The target was a NUDIX hydrolase from Deinococcus, and the sequence may be one domain of it: MASPASSREASAGAASSAAPTPGAGGVVLDAAGQVLLVRYRSGAWAFPKGHVEVGETFAQTAVREVHEETGVTATPLAPLPDTRYTNDRGEARVIHWFVMRAAPTDPVAAPTALEDTFAEGGFFPAEQAAGMLTYPEDQQLLRAALALTSGVNSR
The binder was an antibody Fv, with its heavy chain marked H:, its light chain marked L:, and residues numbered sequentially along each chain; the starting sequences were: VH: QVQLQQSGAEVMKPGASVKISCKGTGYTSTNYKTEWVKQRPGHGLERIGEIASNSGSTNYNEKFRGKATFTADKSSKTAYMQLSSLTSEDSAVYYCARFGDNSGGLGYWGQGTSVTVSS VL: DVLMTQTPLSLPVSLGDQASISCRSSQSLVDDDGVTLLEWYLQKPGQSPKLLIYKASDRASGVPDRFSGSGSGTDFTLKISRVEAEDLGVYYCFQALKRPLTFGGGTKLEIK

Here is the predicted structure of the unmutated complex.
């Protein structure tokens, strides 16, 4: 059964009068084309993201948040469409997304190390990831990321 | 069926160390967290911390830093908690838990391991 | 630390009664995405805790619809519409937002 918050836990509601609070995140692909997902403690599967810090570009935020949340080092390849919502506190949020390439990992180390807020995470085949993603807008981001990387050097 | 099977009850002397195991069966995921919870007689539940199965990364409630040490063996799907320098305050039932497959929250719990520290 | 305060400490009921248990947190439990990270657990005598509710109001698999969770921010309620014998035990709320993650002190649901 789907959650009451069909697009994000906060409903898409009336427009906020305040400027949206920016965040950034990544749709991260490994060399095999597998997709990095995290499972929030809410039970939702999604992409890693977080708040922009003072002095950062959105790409820098995406790199930092992916690394902080999963231990994965990744390089942005291209921007993806922004996502927007208004949370339960009435705050407008905008998330700037990037398709990213994961650096190779040490064979002994896991592909991810999970930040406190996540129950699970890792790299999944893209078809499996598409079925796992909780929110429709994240499913759209994955499709956009795959389309962009099909037109970029396969390496 | 997913199950978390914990090691058996332990009766220990003050100052000793004990190691409790939590073995997962019935699932194939290798990248999850095992969470540990303490329950003293007459007290409620108290979360100790967690260990990530893949990386071995740990997070401890500060109260238990130095008391509890988590390790994991990914190949056997077993997590461990060692309690050091035991005192009567460590007499409790200890649970391991992990997230359920289709929900947030701790959907899978071990049966508990009783540790009794007696002088 | 986020303090979780449950009331009452003990709740005597007759079977078939409605029961209501309160949980208050010292800080908001709403995360950056608007998700409320409040959970309810039941521990029956001699058993491990069992998840009832997550996200303040979502029932875990297999939990009867007589259990309902509600609330936002800092004030939360678990309701049981018709108490059955299998519902007796200690109820704990749990916040999963701010480290250290903390349980409430428990509410014992028992027969009058």
């Amino acid at each position: 059964m789907a959650s009451p918050a069909s697009s994000r836990e906060a409903s898409a509601g009336a427009a906020s009068s305040a400027a949206p609070t920016p965040g950034a995140g990544g749709v991260v692909l490994d060399a095999a084309g597998q997709v990095l997902l995290v499972r929030y403690r809410s039970g939702a599967w999604a992409f890693p993201k977080g708040h922009v810090e003072v002095g950062e570009t959105f790409a820098q935020t995406a790199v930092r948040e992916v690394h902080e949340e999963t231990g994965v080092t990744a390089t942005p390849l291209a921007p993806l469409p922004d996502t927007r919502y208004t949370n339960d506190r009435g705050e407008a949020r905008v998330i700037h997304w990037f398709v990213m390439r994961a650096a190779p990992t040490d064979p002994v180390a896991a592909p991810t190390a999970l930040e406190d807020t996540f129950a699970e995470g890792g790299f999944f085949p893209a078809e499996q990831a598409a079925g796992m993603l909780t929110y429709p807008e994240d499913q759209q981001l994955l499709r956009a990321a795959l389309a962009l990387t099909s037109g970029v050097n396969s390496r | 069926q997913v199950q978390l099977q914990q090691s058996g009850a332990e009766v220990m002397k003050p100052g000793a160390s004990v190691k409790i195991s939590c073995k997962g069966t019935g699932y194939t995921s290798t990248n999850y967290k095992t969470e540990w919870v303490k329950q003293r007689p007459g007290h409620g539940l108290e979360r100790i911390g967690e260990i990530a199965s893949n990386s071995g990364s740990t997070n401890y409630n500060e109260k238990f830093r130095g008391k509890a040490t988590f390790t994991a063996d990914k190949s056997s799907k077993t997590a461990y908690m060692q309690l050091s320098s035991l005192t009567s305050e460590d007499s409790a039932v200890y649970y391991c838990a992990r997230f359920g497959d289709n929900s947030g929250g701790l959907g899978y719990w071990g049966q508990g391991t009783s540790v009794t520290v007696s002088s | 630390d986020v303090l979780m305060t449950q009331t009452p400490l003990s709740l005597p009921v007759s079977l078939g009664d409605q029961a209501s248990i309160s949980c208050r947190s010292s800080q908001s439990l709403v995360d950056d995405d608007g998700v409320t990270l409040l959970e309810w657990y039941l521990q029956k005598p001699g058993q491990s805790p069992k998840l009832l509710i997550y996200k303040a109001s979502d029932r875990a698999s297999g939990v009867p619809d007589r259990f309902s969770g509600s609330g936002s921010g800092t004030d939360f309620t678990l309701k049981i519409s018709r108490v059955e014998a299998e519902d007796l035990g200690v109820y704990y709320c749990f916040q999963a937002l701010k480290r250290p993650l903390t349980f409430g002190g428990g509410t014992k649901l028992e027969i009058k």
The structures and the binding changes described here were all computed by a structure prediction model, from its own confidence in each interface, and none were measured.

Trial 1 combined H:F99S/H:D101Y/L:D32R. In the starting design, H:Phe99, in the third heavy-chain loop (CDR-H3), packed against the target's Arg41 and Ala119. H:Asp101, in the same loop, used its backbone to hydrogen-bond with target Arg39. L:Asp32, in CDR-L1, lay against target His51 and made a backbone hydrogen bond to target Arg93. The triple change was predicted to diminish binding severely, so the starting design remained the parent sequence. The model no longer placed any of the three new residues with confidence. L:D32R put a positive charge near target Arg93, which may have contributed, but three simultaneous changes cannot be told apart.

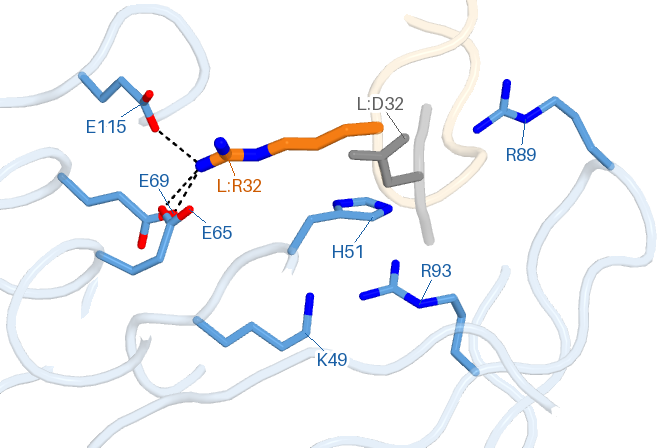
Close-up of L:D32R, with the old side chain in gray, the new one in orange and target residues, including His51, Arg89 and Arg93, in blue. Dashes in these pictures mark polar contacts in a single prediction; the text follows the consensus of the predictions, so the two can differ.

Trial 2 made a single change, H:F99E, at the same CDR-H3 phenylalanine. The aromatic ring that packed on target Arg41 and Ala119 was exchanged for a shorter, negatively charged side chain. The predicted effect was strongly negative, and the parent sequence was kept. Again the model gave no trustworthy placement for the new residue. A negative charge might have been expected to suit Arg41, so the likelier explanation is that this spot relied on the bulk and hydrophobic character of the ring.

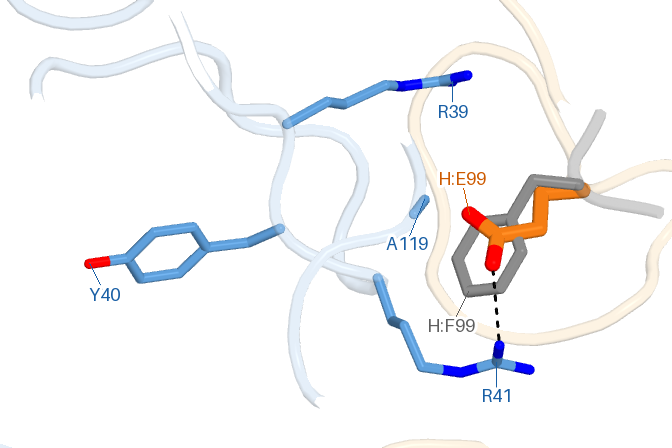
Close-up of H:F99E with target residues Arg39, Tyr40, Arg41 and Ala119.

Trial 3 tested L:L37F. L:Leu37, in CDR-L1, packed on target Ser42, and the change offered a larger, aromatic side chain at the same place. The modelled interaction got weaker, by a clear but not drastic margin, and the change was dropped. L:Phe37 made only faint contact with target Arg41 and Ser42, and the whole pose shifted. Elsewhere H:Ser29 came to rest on target Glu120, H:Asn31 formed a backbone-to-backbone hydrogen bond with target Gly121, and H:Lys33 moved close to the like-charged Arg41. The bulkier ring probably fitted less well beside Ser42 than leucine had.

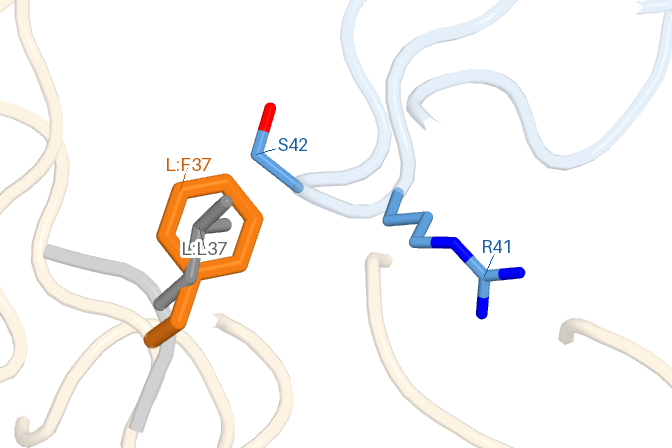
Close-up of L:L37F with target residues Arg41 and Ser42.

Trial 4 paired H:A52L with L:R99F. H:Ala52, in CDR-H2, had no steady contact with the target. L:Arg99, in CDR-L3, was busy: it packed on target Asp116, formed a salt bridge with it, and hydrogen-bonded through its side chain to the Asp116 backbone. The pair was expected to enhance affinity, and both changes were carried forward into a new parent sequence. H:Leu52 now packed on target Ala113 and Leu114, while L:Phe99 still packed on Asp116 without the charged contacts. H:Ser55 also gained a side-chain hydrogen bond to the backbone of target Thr112, and H:Lys33 came near the like-charged Arg41. The new hydrophobic contact at H:52 is a plausible source of the gain, though neither change was tested alone.

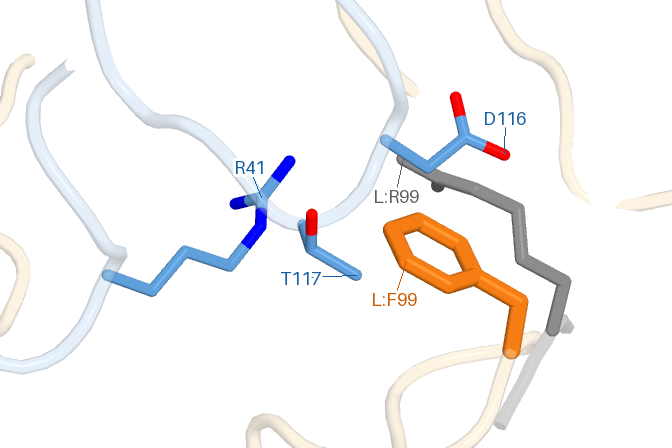
Close-up of L:R99F with target residues Arg41, Asp116 and Thr117.

Trial 5 brought together H:N31L/H:G104L/L:G34S. H:Asn31, in CDR-H1, lightly touched target Pro111, Glu120 and Gly121. H:Gly104, in CDR-H3, shared a backbone-to-backbone hydrogen bond with target Ser42. L:Gly34, in CDR-L1, brushed target Ser7, Asn87 and Asp88. This combination was predicted to bind far more weakly, and the parent sequence stood. None of the new residues had a reliable modelled position. Adding a side chain at a glycine that sits close to the target may cause crowding, but the trial does not show which change was responsible.

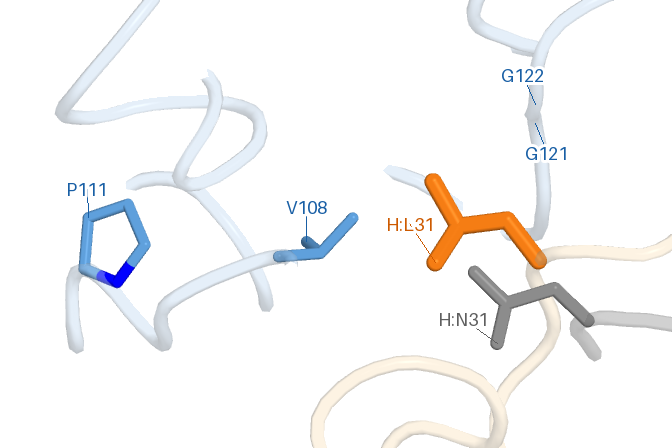
Close-up of H:N31L with target residues Val108, Pro111, Gly121 and Gly122.

Trial 6 made the change H:E50Y. H:Glu50, in CDR-H2, formed a salt bridge with target Arg41 but also lay near target Asp116, which carries the same negative charge. Tyrosine would remove both the attraction and the repulsion. The modelled interaction became much weaker, and glutamate was retained. H:Tyr50 did find a partner, packing on Asp116 and hydrogen-bonding to it. H:Phe99 also packed on target Arg39, while L:Val30 lost its packing on target Asp88. Losing the salt bridge to Arg41 is the most likely reason, and the new contacts with Asp116 evidently did not make up for it.

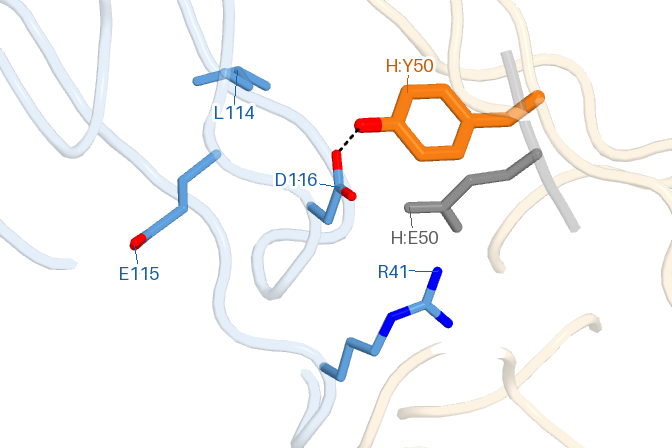
Close-up of H:E50Y with target residues Arg41, Leu114, Glu115 and Asp116.

Trial 7 changed one residue, H:G104F. This CDR-H3 glycine held its backbone-to-backbone hydrogen bond with target Ser42, and the change put a large aromatic side chain on that stretch of backbone. It was expected to reduce affinity sharply, so glycine stayed. The model could not place H:Phe104 with confidence. Glycine has no side chain to get in the way, and a bulky ring there probably kept the loop from lying close to the target.

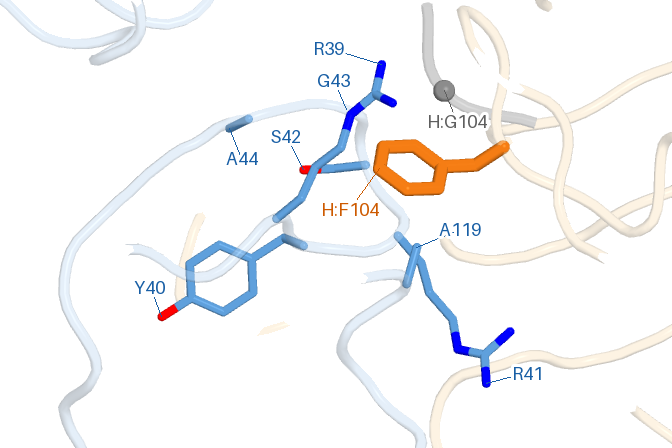
Close-up of H:G104F with target residues around it, including Arg41, Ser42 and Gly43.

Trial 8 joined H:G100R/H:D101N/L:G34S. H:Gly100 and H:Asp101 each hydrogen-bonded to target Arg39 through the backbone, and L:Gly34 again only grazed target Ser7, Asn87 and Asp88. The set was predicted to diminish binding by a wide margin and was discarded. All three new residues lacked a dependable placement. H:G100R brought a positive charge toward the positively charged Arg39, a possible source of repulsion, although the effects of the three changes remain entangled.

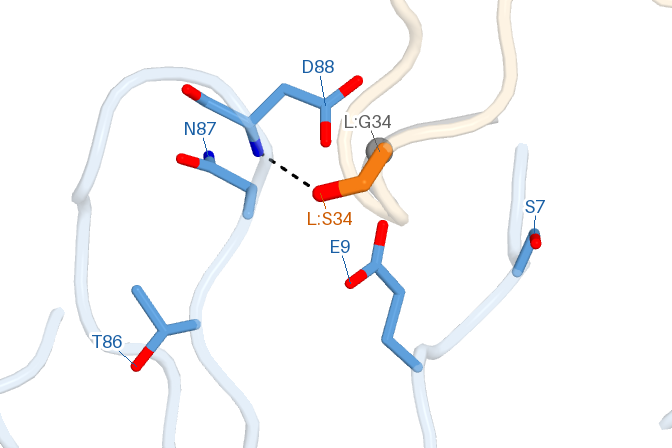
Close-up of L:G34S with target residues including Ser7, Asn87 and Asp88.

Trial 9 tried H:S103G. H:Ser103, in CDR-H3, also reached target Arg39 through a backbone hydrogen bond, and its replacement by glycine removed only a small polar side chain. The predicted effect was positive, and H:Gly103 joined the parent sequence. The backbone hydrogen bond to Arg39 was still there, and L:Asp32 now packed on target His51. Since the original contact came from the backbone, the serine side chain was apparently dispensable; the contacts say little about why its removal actually helped.

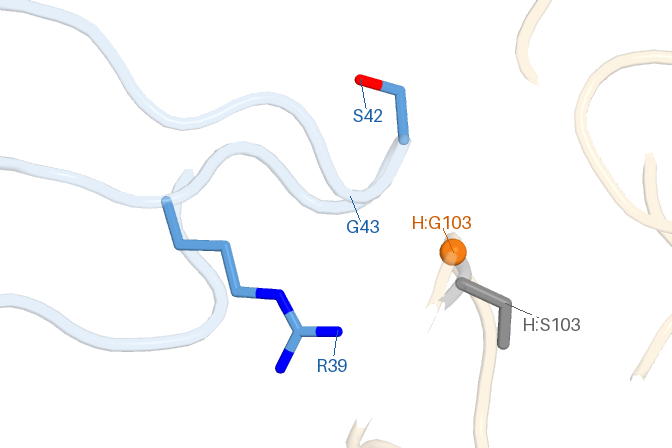
Close-up of H:S103G with target residues Arg39, Ser42 and Gly43.

Trial 10 introduced H:D101R, reversing the charge of a CDR-H3 residue whose backbone hydrogen-bonded to target Arg39. The variant was predicted to bind more weakly, a plain loss, and aspartate was kept. H:Arg101 preserved the backbone hydrogen bond. Farther away, H:Ser57 lost its packing on target Ala113, and H:Asn59 lost both its packing on Asp116 and its side-chain hydrogen bond to the Leu114 backbone. Placing one positive charge near another, target Arg39, may have disturbed the fit.

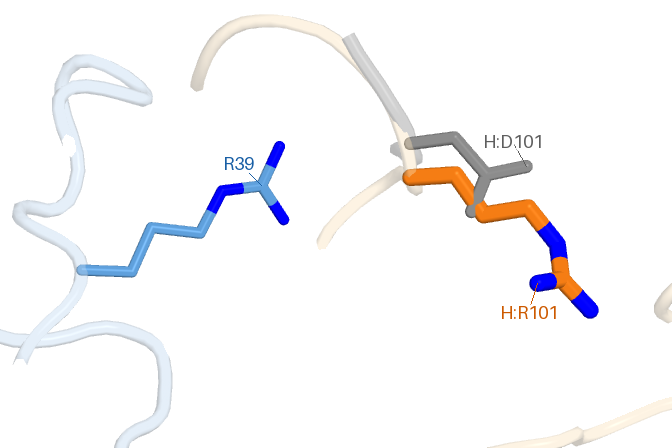
Close-up of H:D101R with target residue Arg39.

Trial 11 combined H:D101Y/L:G34A/L:L101Q. H:Asp101 had the backbone hydrogen bond to Arg39 just described, L:Gly34 lightly touched target Ser6, Asn87 and Asp88, and L:Leu101, in CDR-L3, packed on target Arg41. Together the changes were expected to reduce affinity greatly, and the parent sequence did not change. H:Tyr101 kept its backbone hydrogen bond, L:Ala34 packed on Asn87 and Asp88, and L:Gln101 hydrogen-bonded to target Asp116. In exchange, H:Asn59 lost its packing on Asp116, and L:Asp32 lost both its packing on His51 and its salt bridge with Arg93. The loss of that salt bridge may be part of the cause, but no single change can be blamed.

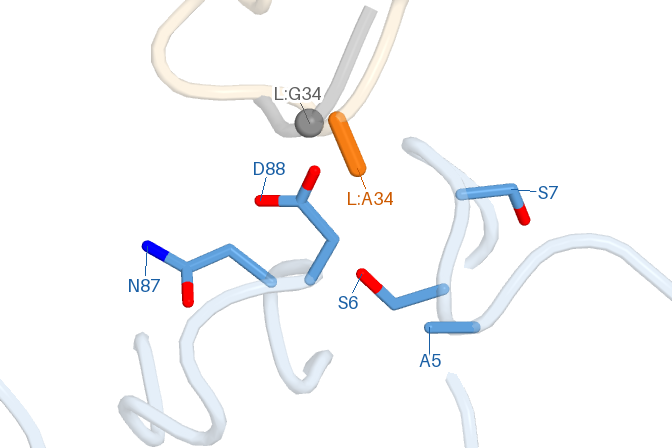
Close-up of L:G34A with target residues including Ser6, Asn87 and Asp88.

Trial 12 returned to the same heavy-chain position with H:D101G alone, removing the side chain but leaving the backbone that bonded to target Arg39. The modelled interaction got weaker, again by a plain margin, and the change was not kept. The backbone hydrogen bond survived. H:Ser29 gained a hydrogen bond to target Glu120, H:Asn31 a backbone-to-backbone one with Gly121, and H:Asn54 a side-chain one to the Pro111 backbone. Against these, H:Lys33 and H:Asn59 lost side-chain hydrogen bonds to the Leu114 backbone, and H:Ser57 no longer packed on Ala113. With contacts both won and lost, the model does not clearly explain the result.

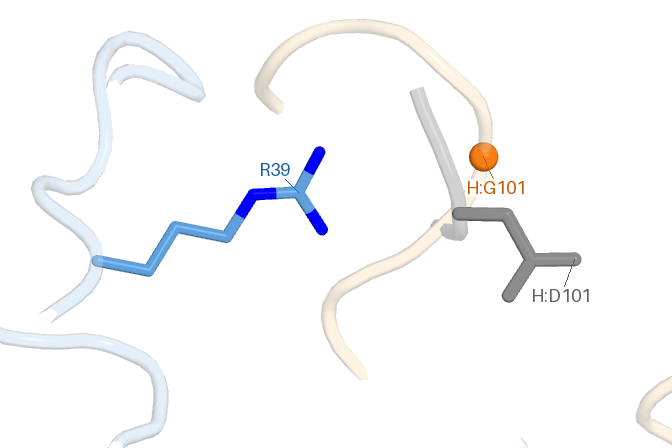
Close-up of H:D101G with target residue Arg39.

Trial 13 paired H:N59V with L:G34E. H:Asn59, in CDR-H2, hydrogen-bonded through its side chain to the backbone of target Leu114 and packed on Asp116; L:Gly34 barely met Ser6, Asn87 and Asp88. The pair was predicted to bind much more weakly, and neither change was adopted. H:Val59 only skimmed Asp116. L:Glu34 packed on Asn87 and Asp88 and hydrogen-bonded to their backbones, while L:Val30 lost a backbone hydrogen bond to target Arg89. Valine's side chain cannot hydrogen-bond as asparagine's does, which may account for some of the loss, but the two changes were not separated.

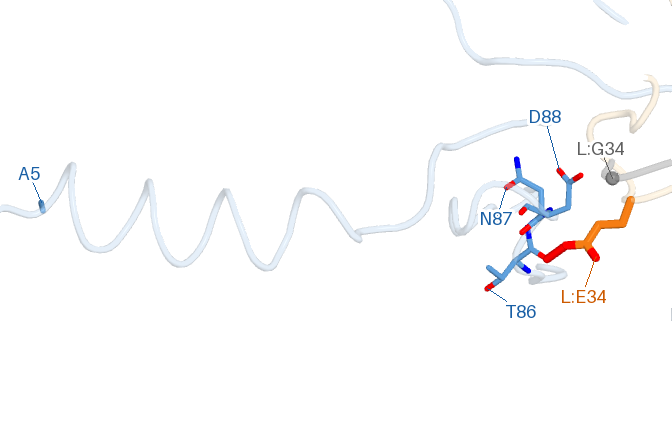
Close-up of L:G34E with target residues Ala5, Thr86, Asn87 and Asp88.

Trial 14 made two conservative light-chain changes, L:D32E/L:A96S. L:Asp32 packed on target His51 and formed salt bridges with Arg89 and Arg93, and L:Ala96, in CDR-L3, just touched Arg41. The predicted effect was negative, though not extreme, and the parent sequence was left alone. L:Glu32 made a backbone hydrogen bond to target Asn87 but lost the salt bridges, and L:Ser96 still met Arg41 only lightly. The heavy chain gained hydrogen bonds to Glu120, Gly121 and Ala119, but lost those from H:Lys33 and H:Asn59 to the Leu114 backbone. Glutamate keeps the charge of aspartate but is longer, and that extra length may have upset the pairing with the arginines.

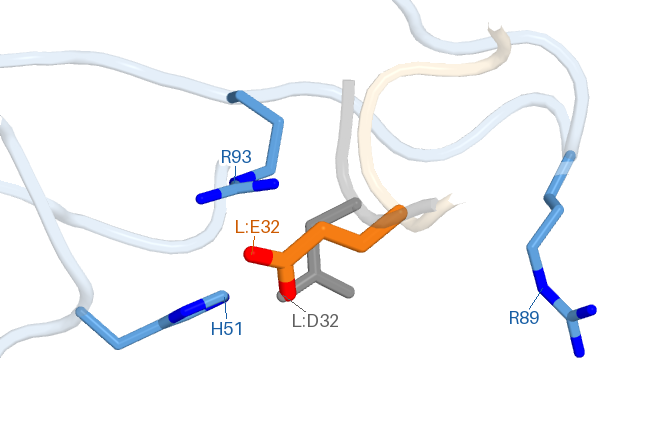
Close-up of L:D32E, made together with L:A96S, with target residues His51, Arg89 and Arg93.

Trial 15 placed H:D101G/L:D32E/L:A96S in one design. The parent residues were those of the previous trials: H:Asp101 bonding to Arg39 through its backbone, L:Asp32 paired with Arg89 and Arg93, and L:Ala96 near Arg41. This time the variant was predicted to bind more tightly, and all three changes entered the parent sequence. The pose shifted. H:Gly101 kept its backbone hydrogen bond, L:Glu32 touched its neighbors only lightly, and L:Ser96 now packed on Arg41 and hydrogen-bonded to it through the backbone. H:Ser29 packed on and hydrogen-bonded to Glu120, and H:Asn31 reached the Ala113 backbone with its side chain, while H:Glu35 lost its salt bridge with Arg41. H:D101G alone and the light-chain pair alone had each been unfavorable, so the gain seems to depend on the combination and its new pose.

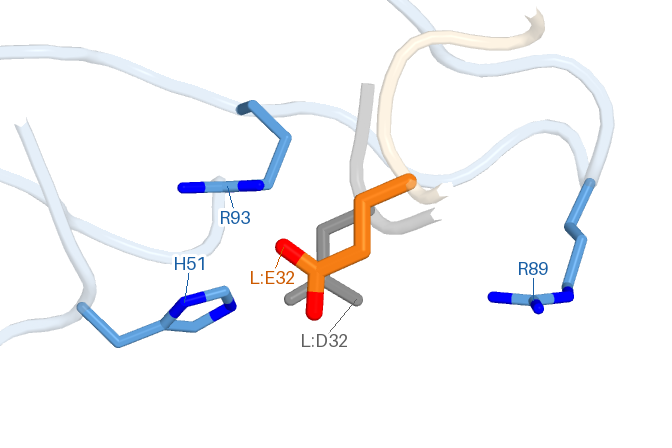
Close-up of L:D32E, made together with H:D101G and L:A96S, with target residues His51, Arg89 and Arg93.

Trial 16 tested L:G34L/L:L97R. L:Gly34 now brushed only target Asp88, and L:Leu97, in CDR-L3, hydrogen-bonded to Arg41 through its backbone. Predicted binding was essentially unchanged, and the parent sequence was retained. L:Leu34 packed on Ser7, Asn87 and Asp88, and L:Glu32 formed a backbone-to-backbone hydrogen bond with Asp88. However, L:Arg97 only grazed Arg41 and Asp88, L:Val30 lost its packing on Asp88, and L:Asp33 lost its hydrogen bond to Tyr85. The gains and losses probably offset each other.

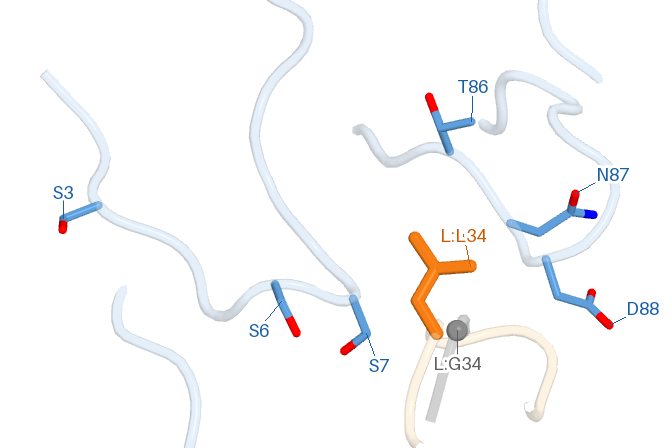
Close-up of L:G34L with target residues including Ser7, Asn87 and Asp88.

Trial 17 made the change H:N54T. H:Asn54, in CDR-H2, hydrogen-bonded through its side chain to the backbone of target Pro111. The modelled interaction stayed about level, and asparagine was kept. H:Thr54 lightly touched Pro111, Thr112 and Ala113, and H:Ser29 packed on target Phe124. Threonine is also small and polar, which may be why the lost hydrogen bond cost so little.

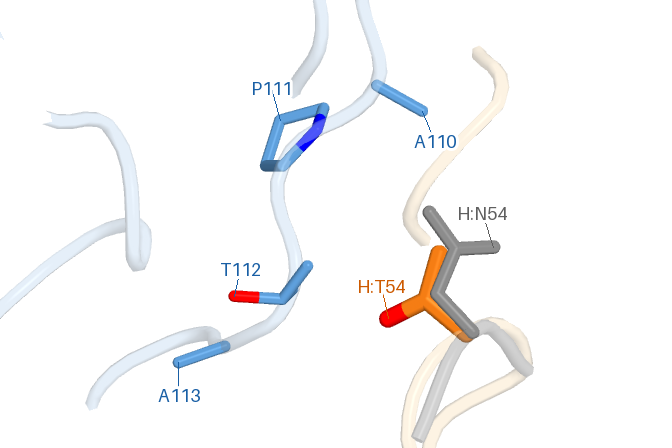
Close-up of H:N54T with target residues Ala110, Pro111, Thr112 and Ala113.

The best design was therefore the one from trial 15, carrying H:A52L, H:D101G, H:S103G, L:D32E, L:A96S and L:R99F. It was predicted to bind far more tightly than the starting design, with a confidently modelled interface. Its sequences were: VH: QVQLQQSGAEVMKPGASVKISCKGTGYTSTNYKTEWVKQRPGHGLERIGEILSNSGSTNYNEKFRGKATFTADKSSKTAYMQLSSLTSEDSAVYYCARFGGNGGGLGYWGQGTSVTVSS VL: DVLMTQTPLSLPVSLGDQASISCRSSQSLVDEDGVTLLEWYLQKPGQSPKLLIYKASDRASGVPDRFSGSGSGTDFTLKISRVEAEDLGVYYCFQSLKFPLTFGGGTKLEIK

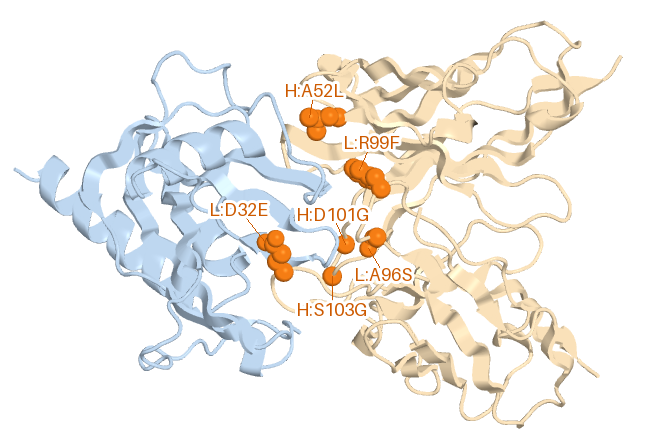
The whole final complex, with the target in pale blue, the binder in pale orange and the side chains that differ from the start shown as orange spheres.

Taken together, the predictions favor a binder that closes around the target's Arg39 to Ser42 stretch and the loop from Pro111 to Asp116. At H:99 they favor an aromatic, hydrophobic residue against Arg41 and Ala119; glutamate alone was strongly unfavorable there, and serine failed in a combination. H:Gly104 is best left as glycine, since phenylalanine alone was very unfavorable. H:Gly100 is also worth keeping, though arginine was tried there only alongside other changes. H:103 tolerates glycine because its backbone makes the contact.

In CDR-H2, leucine at H:52 suits the hydrophobic patch of Ala113 and Leu114, and phenylalanine at L:99 can pack on Asp116, although the two arrived together. Glutamate at H:50 was far better than tyrosine when tested, even though its salt bridge with Arg41 does not appear among the final contacts. Asparagine at H:59 looks useful, with less certainty, while H:54 accepts either asparagine or threonine. In the light chain, leucine is preferred to phenylalanine at L:37, and leucine at L:101 packs on Arg41, though its replacement was never tested alone. L:Gly34 gave no clear benefit when changed, but always changed in company.

The things to avoid are bulk where the backbone runs close to the target, and added positive charge near Arg39, Arg41 or Arg93, although only H:D101R tested such a charge by itself. Finally, H:101, L:32 and L:96 are best judged as a set: glycine, glutamate and serine were favorable together, but not when H:D101G or the light-chain pair was tried without the other.